The target was a DinI family protein from Enterobacterales.

Target sequence: MPKPFVRVSVDRERQLPILQIFSLARTMNERLRAAIPDVETVISITGRDDISIQDRTPYEVTVIEAICREIWQWPER

Starting nanobody (VHH) sequence: QVQLQESGGGVVGPGGSLRLACAFSGRGVSPLAMAWFRQTPGEERDFVAAIRPSDDKTSYGDFVEGRFTITRDNAKNTVNLQMNFLKPEDTADYYCAALVDIGGGDLKLYWGQGTQVTVSS

In silico complex, binder last:
């Protein structure tokens, strides 16, 4: 069974300082695991901001997206 | 597999000093950054200090006020936290943390087991 996890992609052009990366990773891990104890979270430095959620129910996806949106301010659509 | 092991915690009087160490182990990987956090029961982990191995750039939490220094030993993948002028409010469990590239540019945060620092009169 693939290990379910949440990948939070951050655009490389943001050039986040190391403290902000630690803060983001800490907050994501704590908040998501409080709601879904077995979730694994990774931060990816990529070419765009994104959230990718694998192998979760629609309810869990809704919860994860709400938490992520609260923690990280994504660009306007 | 990534492991972090803290050491150096203990009991000290106000104004005293302690030196914490954190050893990183992980086959074929090196951390992009390492940090210290601290926690008291029932509270979130507070940021203490961080260091980026690529250029040894450091950052500190505001409450540190110049009292602590984070350093790194390149040869041993070890970071140290020198803590001076300790106060009772510095009493906490101190955790080492590492951001590690686990492949494909995915960064994962790992934690050690913690080491207790107690500052008592």

All structures and effects on binding were computed from a model's assessment of the interface, not measured.

## Mutant 1: L99Y

L99, in the binder's CDR3, lay against target residues I18, I21 and F22. Its replacement by tyrosine ranked far worse than the starting design. No reliable pose emerged, but this hydrophobic stretch of helix may suit the shape of leucine better than a larger ring with a polar tip.

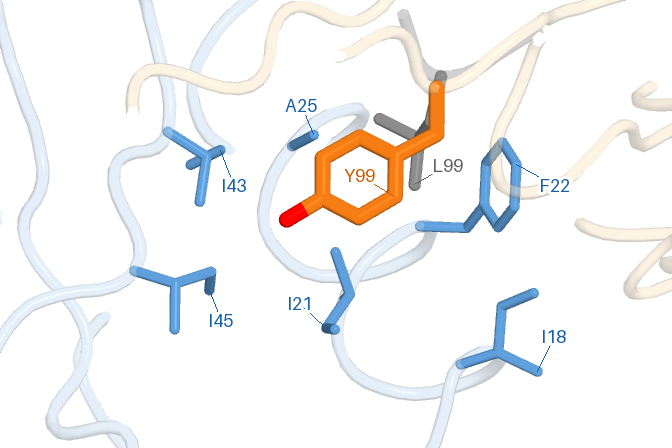
L99Y near target I18, I21 and F22, with the old side chain gray, the new one orange and target residues blue. Only one of the repeated predictions is pictured each time, with dashes for its possible hydrogen bonds; only those that persist from model to model count as bonds in the text.

## Mutant 2: L109Y

L109 in CDR3 touched target F22, A25 and R26. Tyrosine here ranked about the same, so leucine stayed. The ring kept those partners and reached target N29, while target R26 lost its salt bridge with binder E44 and its packing against binder W111. The gain and losses may have canceled.

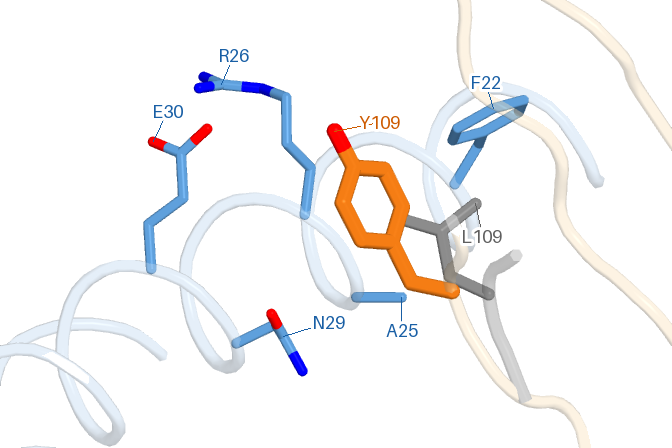
L109Y beside target F22, A25, R26 and N29.

## Mutant 3: A33G+V100A

A33 in CDR1 rested on target I18 and F22, whereas V100 in CDR3 had no consistent target contact. The pair was computed to be favorable and became the best design so far. G33 only grazed I18 and F22, and A100 found no lasting partner. Removing a methyl group may have eased the fit around the target helix, although this mutant could not separate the two mutations.

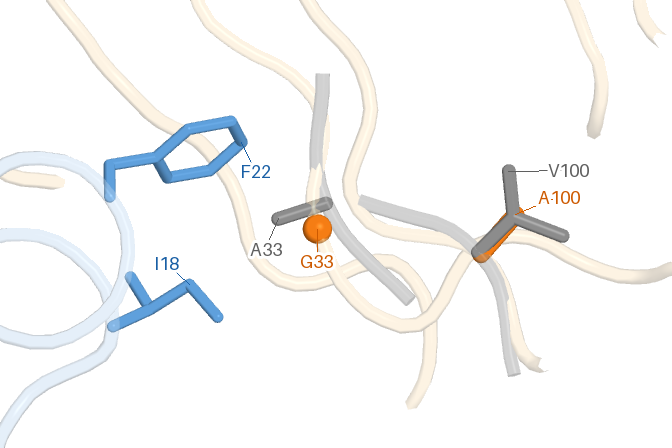
A33G+V100A, shown with target I18 and F22.

## Mutant 4: D56G

D56 in CDR2 made no persistent contact with the target. Glycine left the ranking essentially unchanged and was not kept. It made no such contact either, suggesting that this side chain mattered little to the interface.

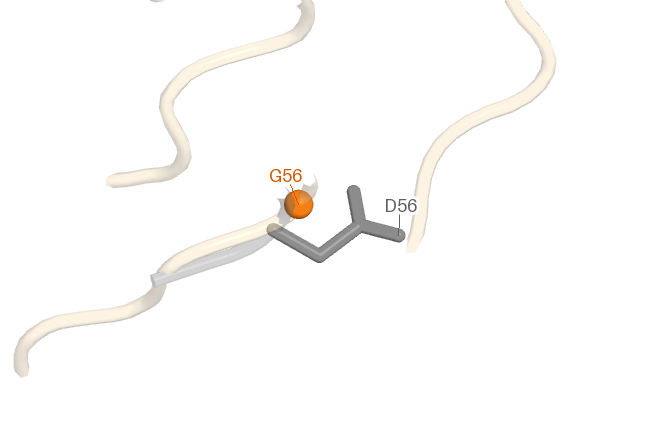
D56G, with no target residue near enough to draw.

## Mutant 5: L99S+L109R

Both CDR3 leucines touched target F22, with L99 also meeting I21 and L109 meeting A25 and R26. The double mutation was strongly disfavored by the calculation, and neither new residue could be placed with confidence. Serine probably gave up hydrophobic packing, and arginine may have been repelled by target R26, but their separate effects remained unknown.

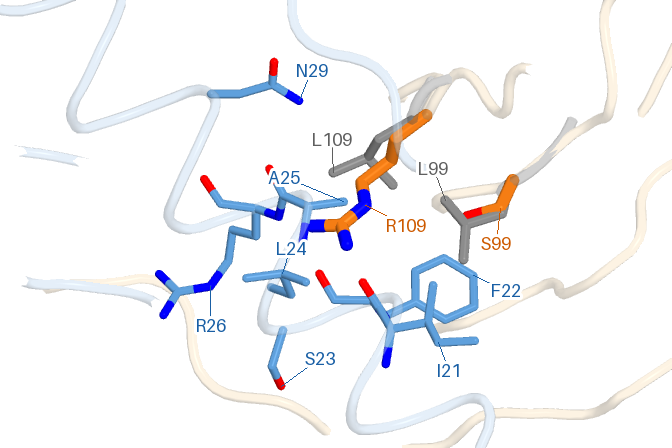
L99S+L109R laid onto the earlier design's pose, near target I21, F22, A25 and R26.

## Mutant 6: P53M

P53 in CDR2 had no regular partner on the target. Methionine was predicted to boost binding and was carried forward with A33G+V100A. M53 also lacked a steady partner, so contacts did not explain the gain. Removing proline's backbone constraint may have let the loop settle differently.

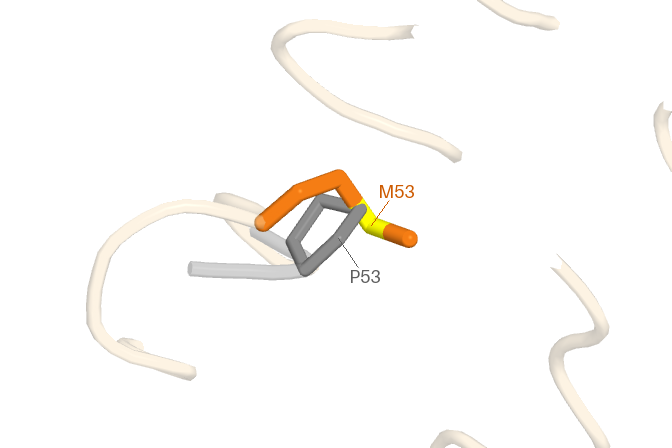
P53M, with no target residue within drawing distance.

## Mutant 7: L99F

Phenylalanine replaced the CDR3 leucine that contacted target I21 and F22. It ranked far lower than the best design so far and gave no dependable pose. Since phenylalanine lacks tyrosine's hydroxyl, the bulk or flat shape of the ring was the likelier problem in both mutants.

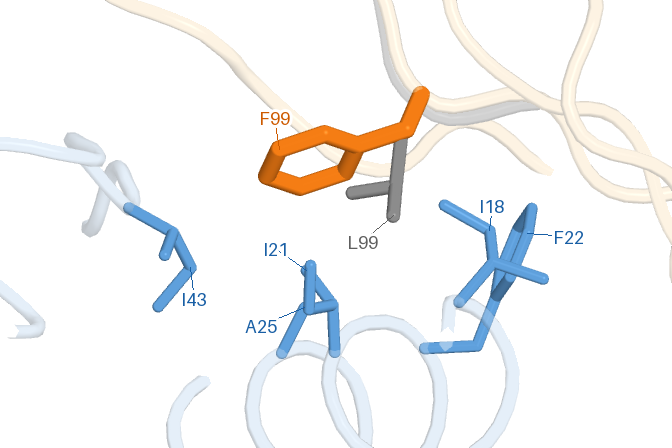
L99F laid onto the earlier design's pose, beside target I18, I21 and F22.

## Mutant 8: L99W

The same leucine, lying against target I21 and F22, was changed to tryptophan. This was predicted to diminish binding sharply, and the pose was again uncertain. Alongside the other aromatics and the serine-containing pair, it suggested that the site needed a side chain of leucine's size and shape, with hydrophobicity alone being insufficient.

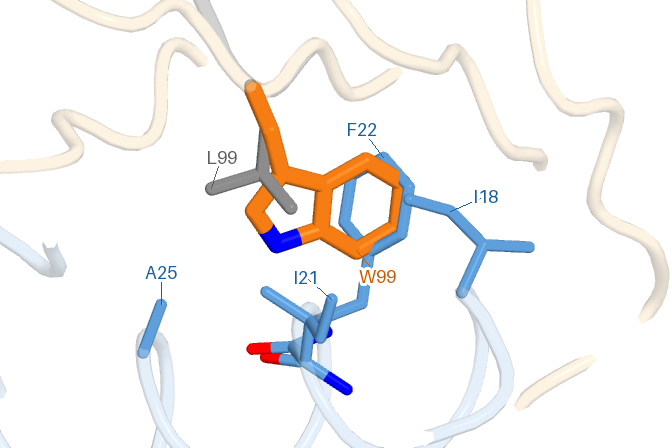
L99W laid onto the earlier design's pose, near target I18, I21, F22 and A25.

## Mutant 9: A35M+D106Q

A35 in CDR1 touched target F22. D106 in CDR3 lay against target R7 and V42, forming a salt bridge with R7 and a hydrogen bond to S44. Together the mutations were computed to be highly unfavorable.

M35 still met F22, but Q106 only brushed target F5, R7, V42, I43 and S44. Binder A50 lost its contact with F22, while binder L99 gained one with target I18. Losing the charge pair, crowding F22 with methionine, or both could have been responsible.

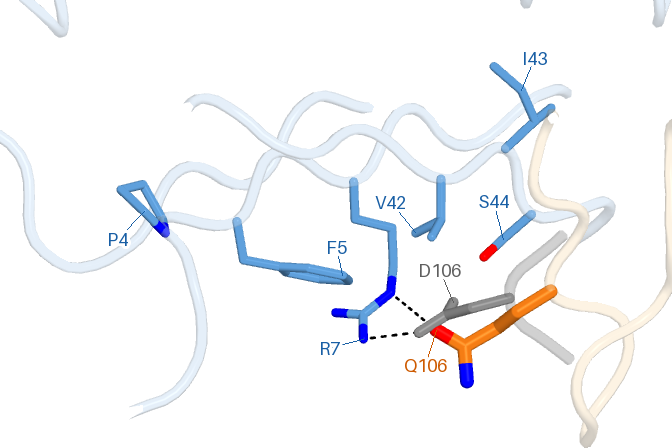
D106Q near target R7, V42 and S44.

## Mutant 10: G33A

G33 in CDR1, which only skimmed target I18 and F22, was returned to alanine. The reversion ranked worse, so glycine stayed. Alanine regained packing against both residues, but binder A50 lost its contact with F22. This isolated a benefit of glycine over alanine, perhaps because the helix seated better against neighboring binder residues.

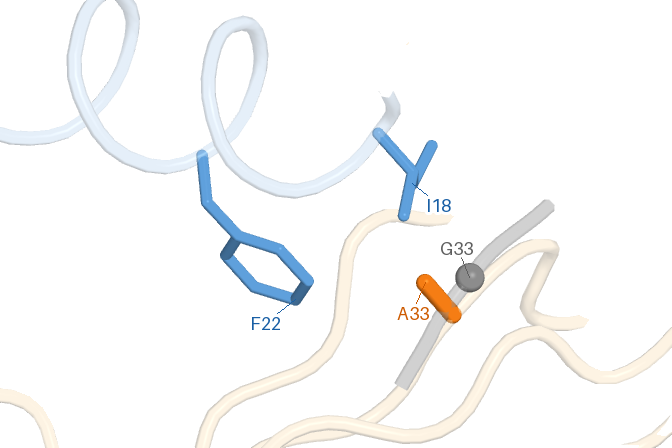
G33A next to target I18 and F22.

## Mutant 11: G33S+L107M

G33 lightly touched target I18 and F22, and L107 in CDR3 shared a backbone-to-backbone hydrogen bond with target I43. The pair ranked level with the best design so far and was not adopted. S33 rested on F22, while M107 kept the hydrogen bond and packed against target I43 and I45. Both mutations may have been tolerated, or one may have offset the other.

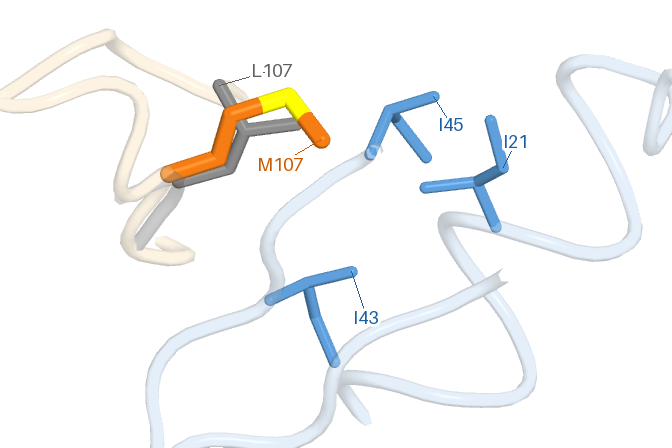
L107M with target I21, I43 and I45.

## Mutant 12: L107K

Lysine replaced L107, whose backbone paired with that of target I43. The mutant ranked far worse and yielded no trustworthy pose. Lysine could form the same backbone bond, so the likely difficulty was its charge beside the hydrophobic target residues I43 and I45, where methionine had been accommodated.

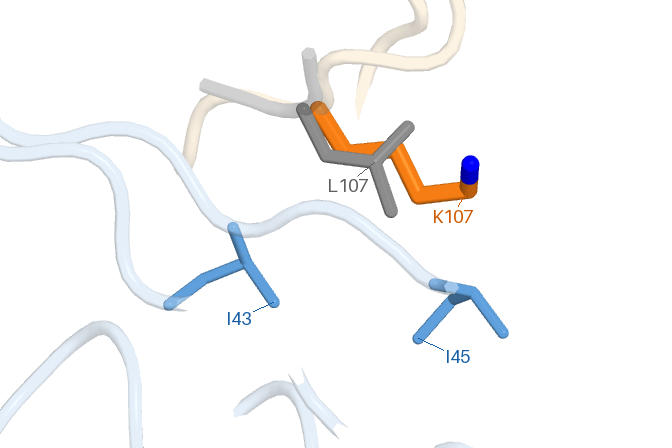
L107K beside target I43 and I45.

## Mutant 13: L32Q

L32 in CDR1 leaned on target I18. Glutamine was computed to be roughly neutral and was not retained. It barely reached I18, which suggested that leucine's contact had contributed little.

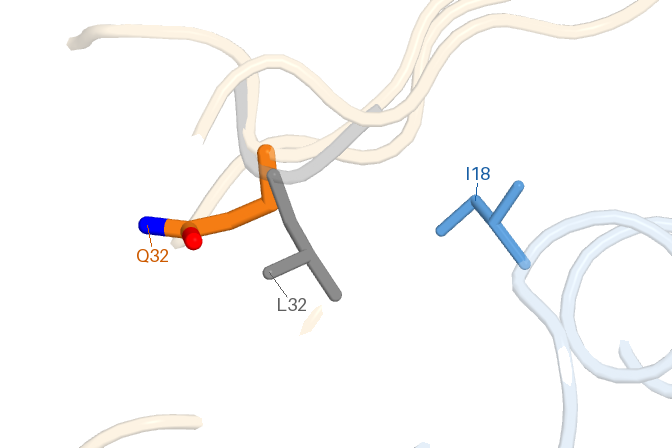
L32Q near target I18.

## Mutant 14: S30I+R52D

S30 in CDR1 had no stable target contact, while R52 in CDR2 lay against target I18. The ranking hardly moved, and neither mutation was kept. I30 found no steady partner, and D52 still touched I18. Binder L99 gained contact with I18, while binder F37 and A50 lost theirs with target F22. A positive charge at position 52 appeared dispensable, and losing the A50 contact did not always carry a penalty.

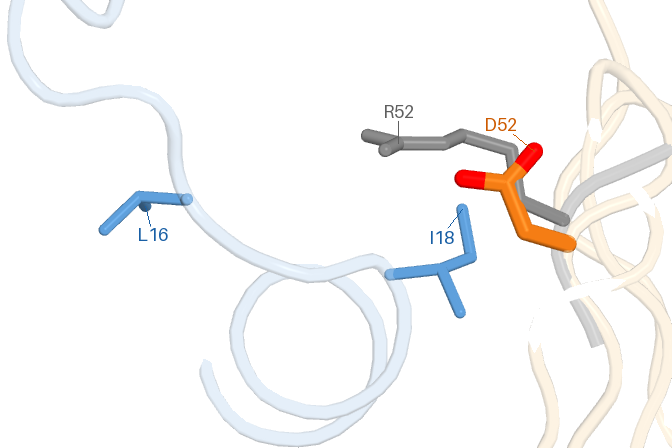
R52D with target L16 and I18.

## Mutant 15: L32Y

Tyrosine replaced the CDR1 leucine that touched target I18. It was favored by the calculation and joined the best design so far. Y32 kept I18 and extended to target I21 and I45. The ring probably helped by spanning hydrophobic residues on both helix and strand, which neither leucine nor glutamine had done.

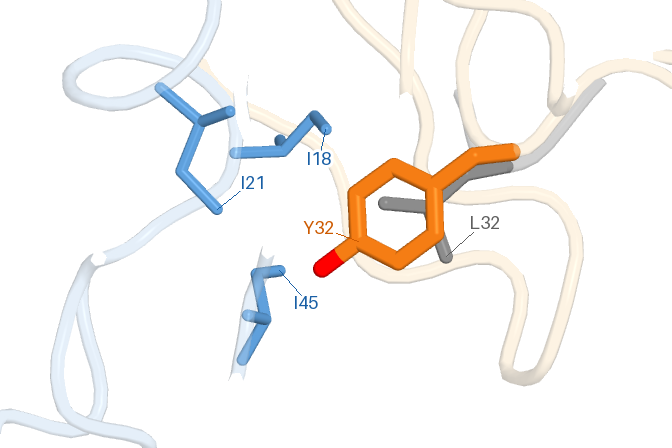
L32Y beside target I18, I21 and I45.

## Mutant 16: A98L

A98 in CDR3 made only glancing contact with target F22. Leucine ranked about the same, so alanine remained. The larger side chain still only grazed F22, and binder Y32 lost its contact with target I21. The added bulk apparently supplied no useful packing.

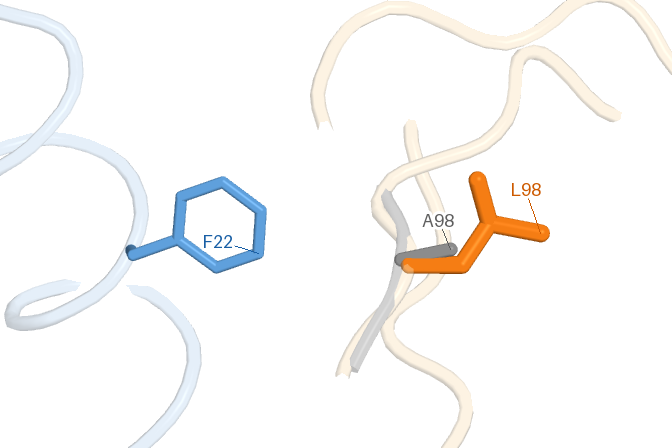
A98L near target F22.

## The final design and the target's preferences

The overall best design carried L32Y+A33G+P53M+V100A. It ranked far higher than the start, and its interface was predicted with confidence.

Final sequence: QVQLQESGGGVVGPGGSLRLACAFSGRGVSPYGMAWFRQTPGEERDFVAAIRMSDDKTSYGDFVEGRFTITRDNAKNTVNLQMNFLKPEDTADYYCAALADIGGGDLKLYWGQGTQVTVSS

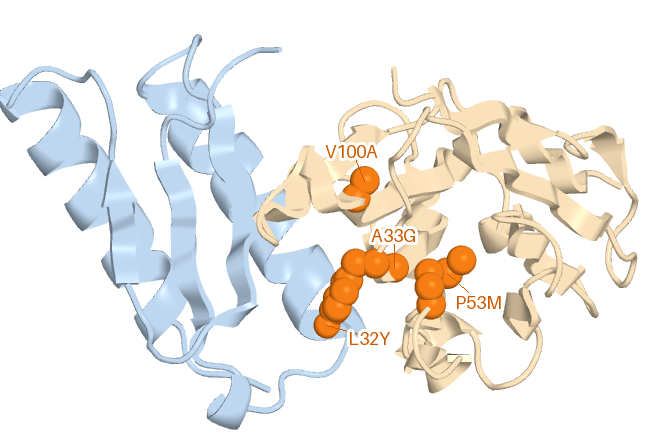
The whole final complex, with the target pale blue, the binder pale orange and side chains that differ from the start as orange spheres.

The predictions favored a closely fitted hydrophobic surface around target I18, I21 and F22, with binder A35, F37, A50, A97, L99 and L109 surrounding F22. Leucine was preferred at 99, glycine over alanine at 33, and a tyrosine reaching target I45 at 32. Position 109 accepted leucine or tyrosine. Methionine was favored at 53 without steady target contact, while the effect of V100A was never isolated.

Along the target's strands, the favored design paired the backbone of binder residue 107 with I43 and kept that side chain hydrophobic. Binder D106 and K108 formed salt bridges with target R7 and E40, respectively. In the framework, F37, E44, R45 and W111 held target R26, and F47 covered target L19, though none of these was mutated.

The calculations argued against aromatics at 99 and lysine at 107. They also disfavored polar replacements at 99 and 109 together, and a larger residue at 35 combined with loss of the negative charge at 106.